The target is a YgjP-like metallopeptidase domain-containing protein from Gleimia, possibly just one domain of it.

Target sequence: MVDFTLYPSPPVFLRTPVFLRAQPAWWVAGSLVTVADLSTYANQPILFRGRNFKLTADTLYLRDVETLSEEAMQRALGQILKARINAMLPMLNDRFEAEPARISIKRMKTRWGSCRPDRRTLSINLHLVHLADELLEYVLVHEYAHFFARGHGRDFYQLMDQHCPDWKQRRKLLNAAVKG

Starting binder: DLEEYFEQLELFLRRNKHQLEILEEVMDNPDMSEEEKEQFLKQFKIFMLRFEELAELFAKELEEELKKQ

Predicted complex (target, then binder):
């Protein structure tokens, strides 16, 4: 049994750059970051890194920015989201005493995530990369809860209350972010 | 400890300074339509409301760290 929550599509401005005079800016993790070439990285503290990116508080460093394709950007956004999810997994796995066998990142049109509890598989919408950690955590907790509660009955909401006590406010913020 | 607290506070302040600089660039950008600026402002407001929550959390954490000292 999987639980699918219907969401409107994310607004276009979240998933497209803000074009500035010097460099484009992107909504990443709930704030705007400027894109720069990875070769210009210096000593700023790194929040997340991968083979082809470094994300700091204000800058997303990417390889070959001047020739960056849309496909390469989408790939980098996926790597960033995966890194952020992986950073949350130890806490989630410990609190739920369960872990997913697989997490897939997908572009989803009608939902933020889904769960196949019988296979312990989570699917997470790529567009969550643009949103703050509190909203990403809410979606992850929602999908983890389906390992133990198939619908949205009392047992599901008890798990939400336990693991994400402000989940109602986070849901409201997530819906507001989508409507723009 | 206080050193870790101030490191995290500096990251928070740097992120927010950057957001304000971007806001100024957007509002001063002649190539953006008024509709685009209004849409940006709506989403920027949502971000700024979260800023207030985080700032209060940093204030509470400072009080707790000072009680340990």
């Amino acid at each position: 049994m999987v639980d699918f929550t219907l969401y409107p599509s994310p607004p276009v401005f979240l998933r497209t750059p803000v074009f500035l005079r010097a460099q484009p800016a992107w909504w990443v993790a709930g704030s705007l970051v400027t894109v720069a070439d990875l070769s210009t990285y210096a000593n700023q503290p790194i929040l997340f890194r991968g083979r082809n990116f470094k994300l700091t508080a204000d800058t997303l460093y990417l390889r070959d920015v001047e020739t960056l394709s849309e496909e390469a950007m989408q790939r980098a956004l996926g790597q960033i989201l995966k890194a952020r999810i992986n950073a949350m997994l130890p806490m989630l796995n410990d609190r739920f005493e369960a872990e997913p066998a697989r997490i897939s990142i997908k572009r989803m049109k009608t939902r933020w995530g889904s769960c196949r509890p019988d296979r312990r598989t989570l699917s997470i919408n790529l567009h969550l990369v643009h949103l703050a950690d509190e909203l990403l955590e809410y979606v992850l907790v929602h999908e983890y809860a389906h390992f133990f509660a198939r619908g949205h009955g009392r047992d599901f909401y008890q798990l939400m209350d336990q693991h994400c006590p402000d989940w109602k406010q986070r849901r409201k913020l997530l819906n507001a972010a989508v409507k723009g | 400890d206080l050193e870790e607290y101030f490191e995290q506070l500096e990251l928070f302040l740097r992120r927010n300074k950057h957001q304000l600089e971007i806001l100024e660039e957007v509002m001063d950008n002649p190539d953006m339509s008024e509709e685009e600026k209004e849409q940006f402002l709506k989403q920027f407001k949502i971000f700024m409301l979260r800023f207030e929550e985080l700032a209060e959390l940093f204030a509470k954490e400072l009080e707790e760290e000072l009680k340990k000292q």

All structures and binding effects here are computed predictions, and none has been measured.

The first trial changes the binder's N to E at position 29, F to Y at 40 and F to V at 47. Predicted binding is about the same, so the starting binder remains the working design. Y40 leaves target V18 and L32 for W27, while the smaller V47 loses phenylalanine's hold on W27, G30 and S31. E29 hydrogen-bonds to the backbone of target R21 instead of F19. The binder shifts, and gains and losses may cancel.

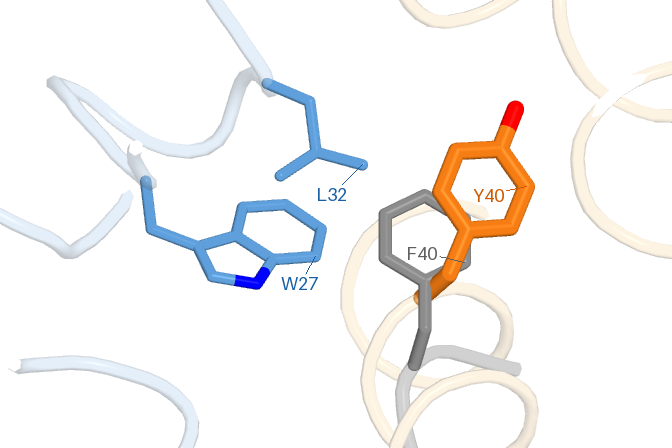
F to Y at 40 near target W27 and L32, with the old binder overlaid on the new pose; old side chains are gray, new ones orange and target residues blue. Throughout, dashed lines are the polar contacts of just the one model drawn; some don't hold up in repeat predictions, and the text doesn't count them.

The second trial makes F to Y at positions 40 and 44, Q to D at 43 and F to W at 47. This is a poorer predicted binder. It has no reliable pose, so the new contacts are unknown. Enlarging the rings and adding a charge beside target F13 and W27 may overload a largely nonpolar surface.

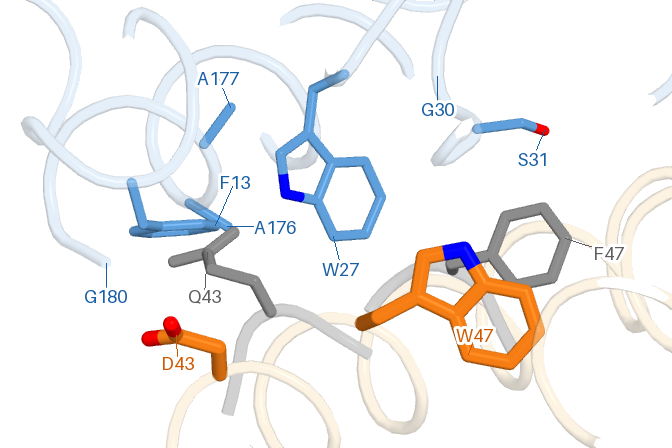
F to W at 47 and Q to D at 43, with target F13, W27, G30 and S31.

Next come L to I at position 11, L to K at 23 and Q to G at 43. Predicted binding is much stronger, and this becomes the working design. I11 keeps target L47 but loses P45, and position 23 makes no lasting contact either way. Glutamine 43 lay against target F13; glycine only grazes it, and binder K42 and I46 now rest on that ring. Removing the side chain may let the second helix settle closer, though the mutations are not separated.

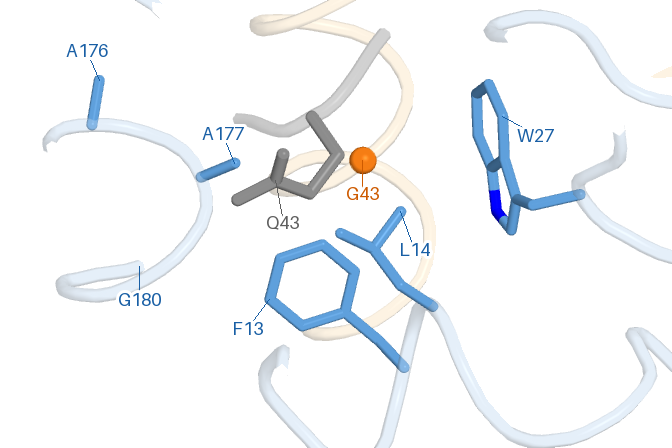
Q to G at 43, with target F13, L14 and W27.

Trial four combines E to K at position 21 with I to N at 22. The pair is predicted to destabilize the complex severely, and no dependable pose emerges. Binder E21 had no steady contact, but I22 sat against target L20 and L32. A polar amide is a poor partner for those leucines, making position 22 the likelier cause.

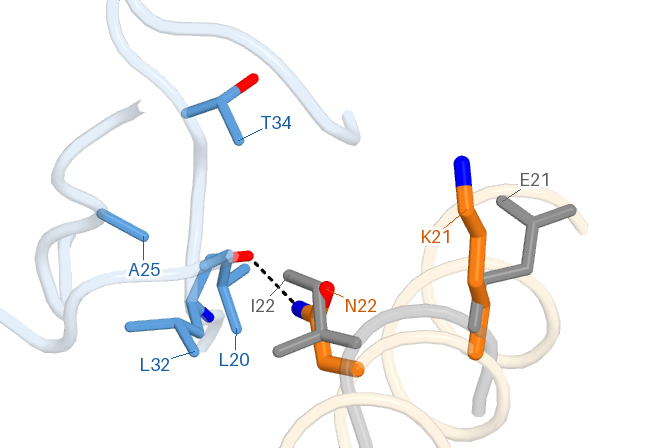
I to N at 22 and E to K at 21, with target L20 and L32.

Trial five changes E to L at position 25, F to H at 44, I to T at 46 and L to N at 54. Predicted binding is much weaker. L25 still lies against target L20 but cannot replace glutamate's hydrogen bond to the R21 backbone. The smaller, more polar T46 gives up target F13 and A177, while positions 44 and 54 had little contact to lose. The pose also shifts, so the cost may be spread widely.

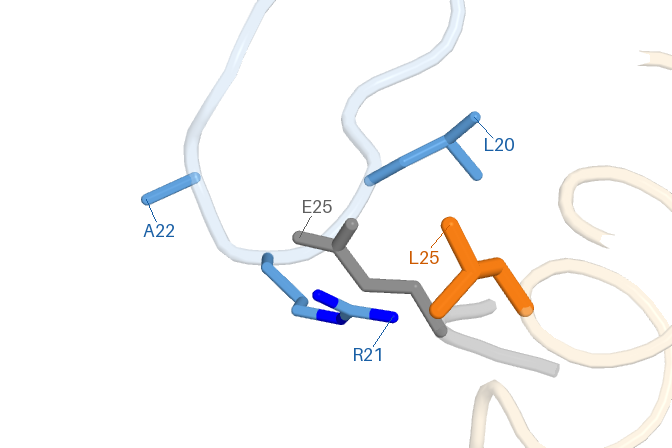
E to L at 25, with target L20, R21 and A22.

The sixth trial makes H to N at position 18, Q to F at 39, L to E at 49 and F to N at 58. The set is predicted to be very harmful, leaving the binder's placement uncertain. Binder H18 had hydrogen-bonded to target T34 and the D58 backbone, and Q39 had rested on target F13. Binder L49 and F58 made no steady contact, but making them polar could weaken the helical bundle itself.

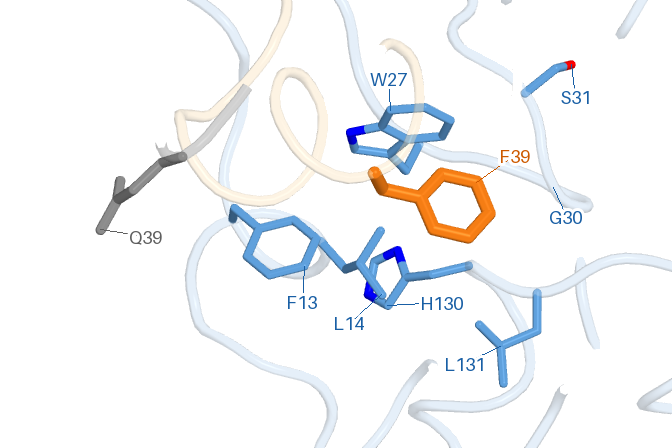
Q to F at 39 near target F13, L14 and W27, with the variant overlaid on the earlier pose.

With H to A at position 18, F to W at 44 and I to N at 46, the seventh trial gives a poorer predicted binder. Alanine still touches target D58 but cannot make histidine's hydrogen bonds. N46 only brushes target F13 and A177, where isoleucine fitted against both. The larger ring at 44 gains nothing on target W27 to offset these losses.

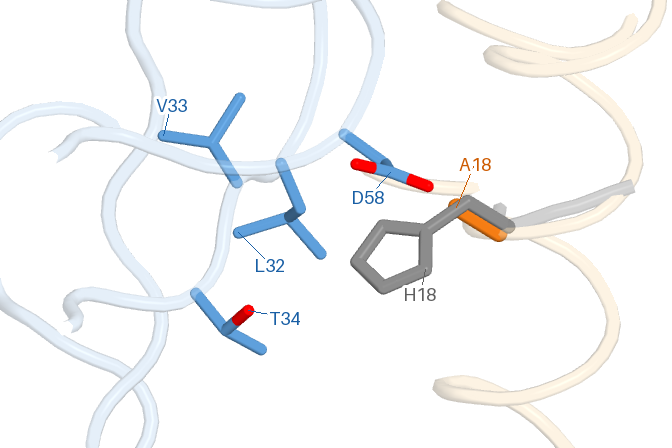
H to A at 18, with target L32, T34 and D58.

Trial eight pairs H to N at position 18 with E to I at 53. Predicted binding is far weaker. N18 hydrogen-bonds to the backbone of target L32 in place of T34 and D58, and binder E25 loses its hold on target L20 and the R21 backbone, forming a salt bridge with R21 instead. I53 gains contact with target L173, so the trouble more plausibly lies along the first helix.

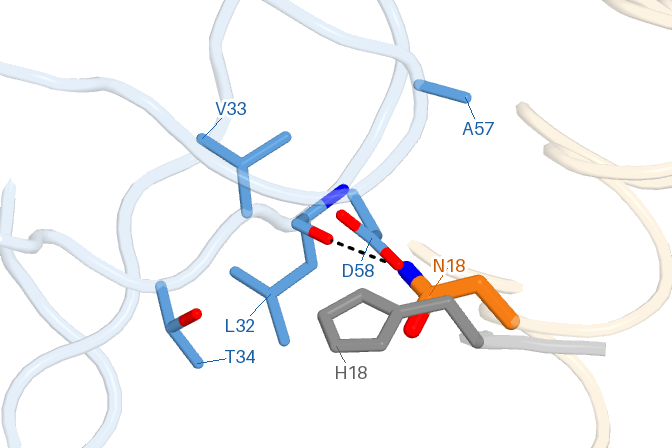
H to N at 18, with target L32, T34 and D58.

The ninth trial changes H to A at position 18, Q to E at 19, K to I at 42 and G to I at 43. Together they are predicted to destabilize the complex greatly, with no trustworthy pose. Binder Q19 lay against target S31 and L32 and hydrogen-bonded to the L32 backbone; glutamate lacks its amide donor and brings a charge. Losing histidine, or adding bulk beside target F13, could also contribute.

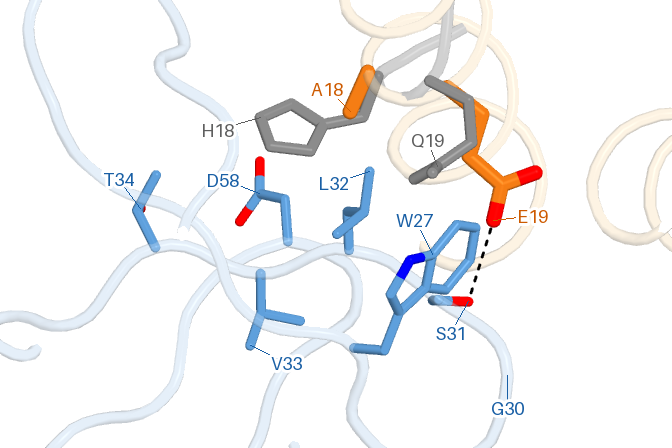
Q to E at 19 and H to A at 18, with target S31, L32, T34 and D58.

Trial ten makes I to N at position 22 and G to Q at 43. Predicted binding is much weaker, again without a settled pose. The starting binder had a defined interface with Q43, whereas both N22 variants lack one. That suggests target L20 and L32 need a hydrophobic partner.

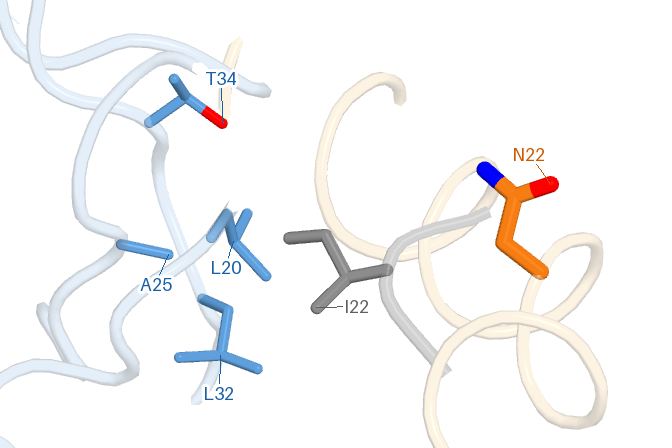
I to N at 22 near target L20 and L32, with the variant overlaid on the earlier pose.

Trial eleven introduces R to T at position 50 and L to K at 54. The result is a better predicted binder and becomes the working design. T50 keeps contact with target A132 but gives up arginine's salt bridge to E134, which K54 only just reaches. Binder I11 regains target P45 and R15 hydrogen-bonds to the A29 backbone, while H18 loses its bond to T34. A shorter residue at 50 may allow better seating, but the contacts do not clearly explain the gain.

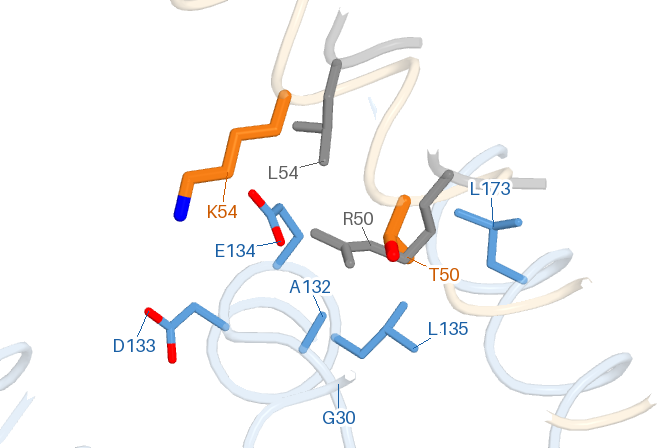
R to T at 50 and L to K at 54, with target A132, E134 and L135.

The twelfth trial, H to N at position 18 with N to D at 29, is predicted to be harmful. Position 18 touches target D58 before and after, and position 29 still only skims R21. These contacts offer no explanation, and histidine's value evidently cannot be judged from hydrogen bonds alone.

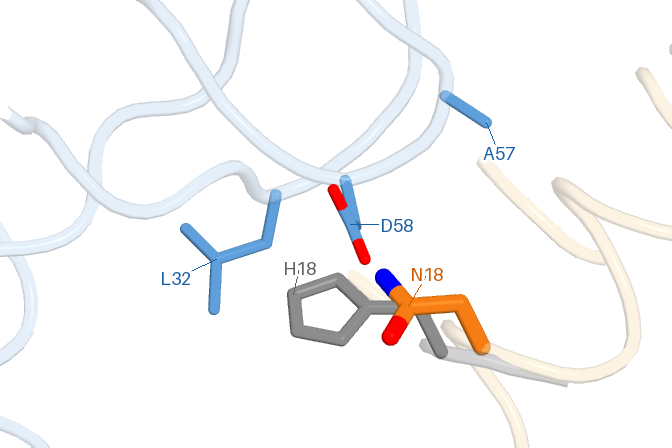
H to N at 18, with target L32, A57 and D58.

Trial thirteen changes E to R at position 25, L to H at 49 and K to E at 54. This is a far poorer predicted binder. R25 keeps target L20 but loses the bond to the R21 backbone, and H49 replaces leucine with a polar ring against target L173. E54 drops away from target E134. Both charge reversals put like charges in the same neighborhood, a plausible cost even though binder H18 recovers its hydrogen bonds.

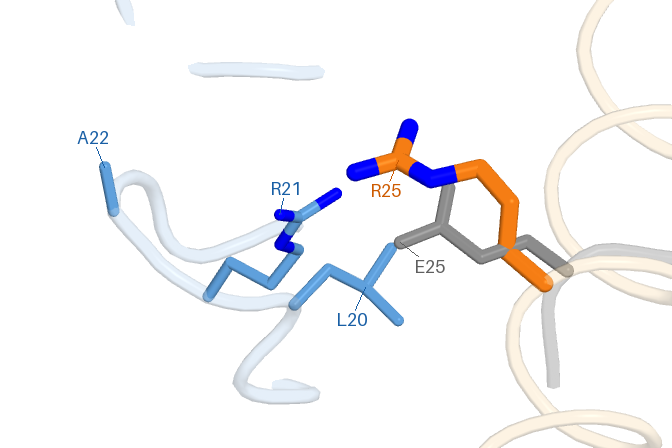
E to R at 25, with target L20, R21 and A22.

In trial fourteen the mutations are E to I at position 10, P to G at 30 and M to K at 32. Predicted binding is much weaker. All the old residues were marginal at the interface, and K32 even gains a hydrogen bond to the backbone of target F19. The contacts do not account for the loss; a floppier loop between the helices is one possibility.

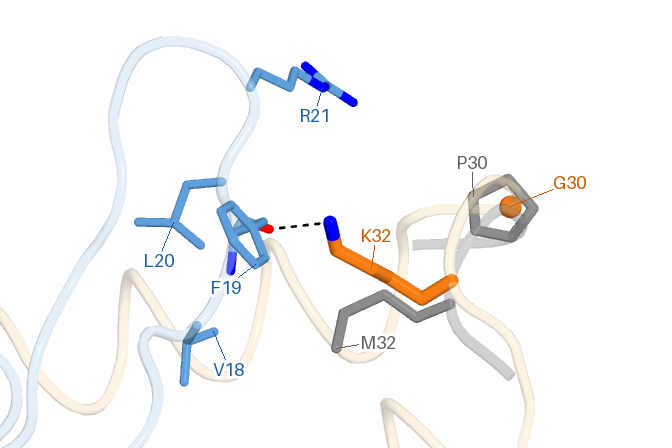
M to K at 32 and P to G at 30, with target V18, F19 and R21.

Trial fifteen makes E to K at position 21, L to A at 49, E to I at 53 and L to R at 57. These are predicted to stabilize the complex and are carried into the working design. Binder E53 sat close to the like charge of target D166; isoleucine removes that pairing and lies against E134, Q169 and R170. R57 forms a salt bridge with target E137 where leucine had no steady contact, although it also nears R170. A49 still touches target L173, and position 21 stays clear. Better charge matching probably helps, and the presence of K21 and I53 here supports blaming their partners in trials four and eight.

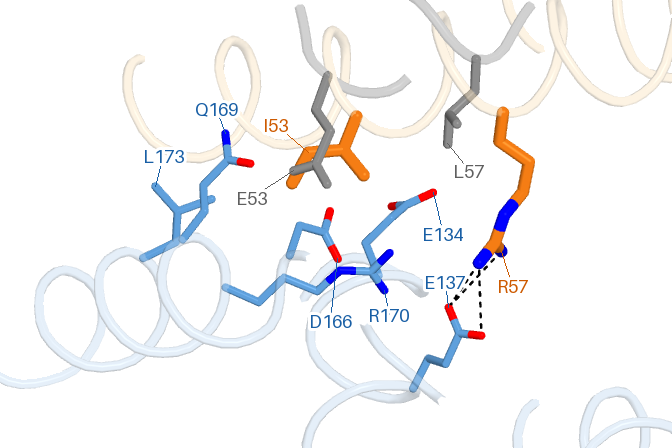
E to I at 53 and L to R at 57, with target E134, E137, D166, Q169 and R170.

Trial sixteen takes E to L at position 25 and R to K at 57. Predicted binding is weaker. L25 loses target L20 and the R21 backbone bond, and K57 loses the salt bridge to target E137. Lysine keeps the charge, but may lack the reach and hydrogen-bonding geometry of arginine.

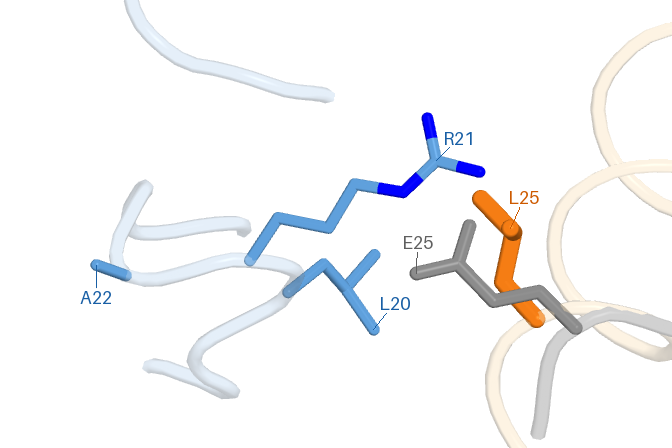
E to L at 25, with target L20, R21 and A22.

The seventeenth trial changes R to W at position 14, R to K at 15, E to R at 25 and F to W at 40. The combination is predicted to be strongly harmful. Binder R15 hydrogen-bonded to target S31 and the A29 backbone while lying against L47 and A57; lysine makes only glancing contact. R25 again loses the R21 backbone bond. W14 gains target A57 and W40 trades V18 for W27, apparently without compensating.

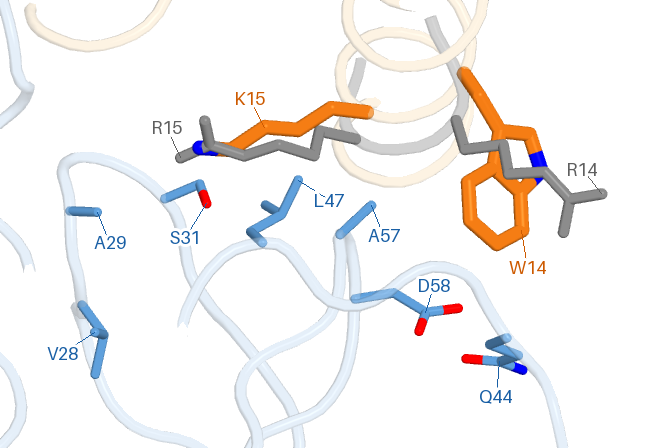
R to K at 15 and R to W at 14, with target A29, S31, L47 and A57.

Trial eighteen combines R to E at position 15 with K to R at 42, giving a poorer predicted binder. E15 keeps a hydrogen bond to target S31 but loses A29, L47 and A57, and it cannot donate to a backbone carbonyl as arginine can. R42 rests on target F13 just as lysine did, so position 15 is the likelier cause.

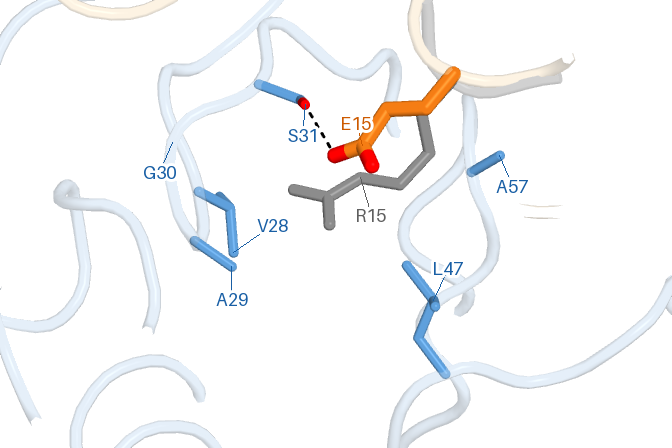
R to E at 15, with target A29, S31, L47 and A57.

The best design is the one from trial fifteen, which also carries the mutations of trials three and eleven. Its predicted binding is much stronger than the starting binder's, and its interface is modelled with confidence.

Final binder: DLEEYFEQLEIFLRRNKHQLKIKEEVMDNPDMSEEEKEQFLKGFKIFMATFEIKAERFAKELEEELKKQ

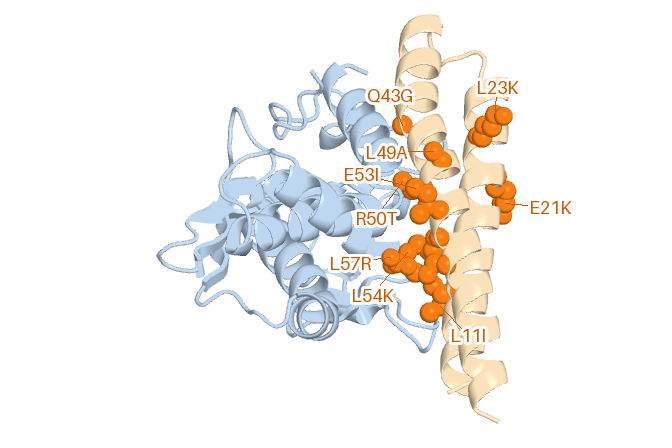
The final complex, with the target pale blue, the binder pale orange and side chains that differ from the start as orange spheres.

The predictions favor a binder that covers the target's nonpolar surface and hydrogen-bonds to its exposed backbone, though no mutation was tested alone. On the first helix, that means aliphatic I11 against target P45 and L47, and hydrophobic I22 against L20 and L32. It also means arginine at 15 for target A29 and S31, histidine at 18 beside D58, glutamine at 19 for the L32 backbone, and glutamate at 25 for the R21 backbone.

On the second helix, the predictions favor little bulk at 43, with binder Q39 and K42 resting on target F13. Binder F40 meets target V18 and L32, F47 meets S31, and hydrophobic I46 meets A177. Farther along, small A49 and T50 suit target L173 and A132, nonpolar I53 lies across Q169 and R170, and positive K54 and R57 pair with E134 and E137. The changes to avoid are polar residues at 22 or 46, replacements at 15, 18 or 25, and negative charge facing the target's acidic patch. Larger aromatic rings bring no predicted benefit in the combinations tried.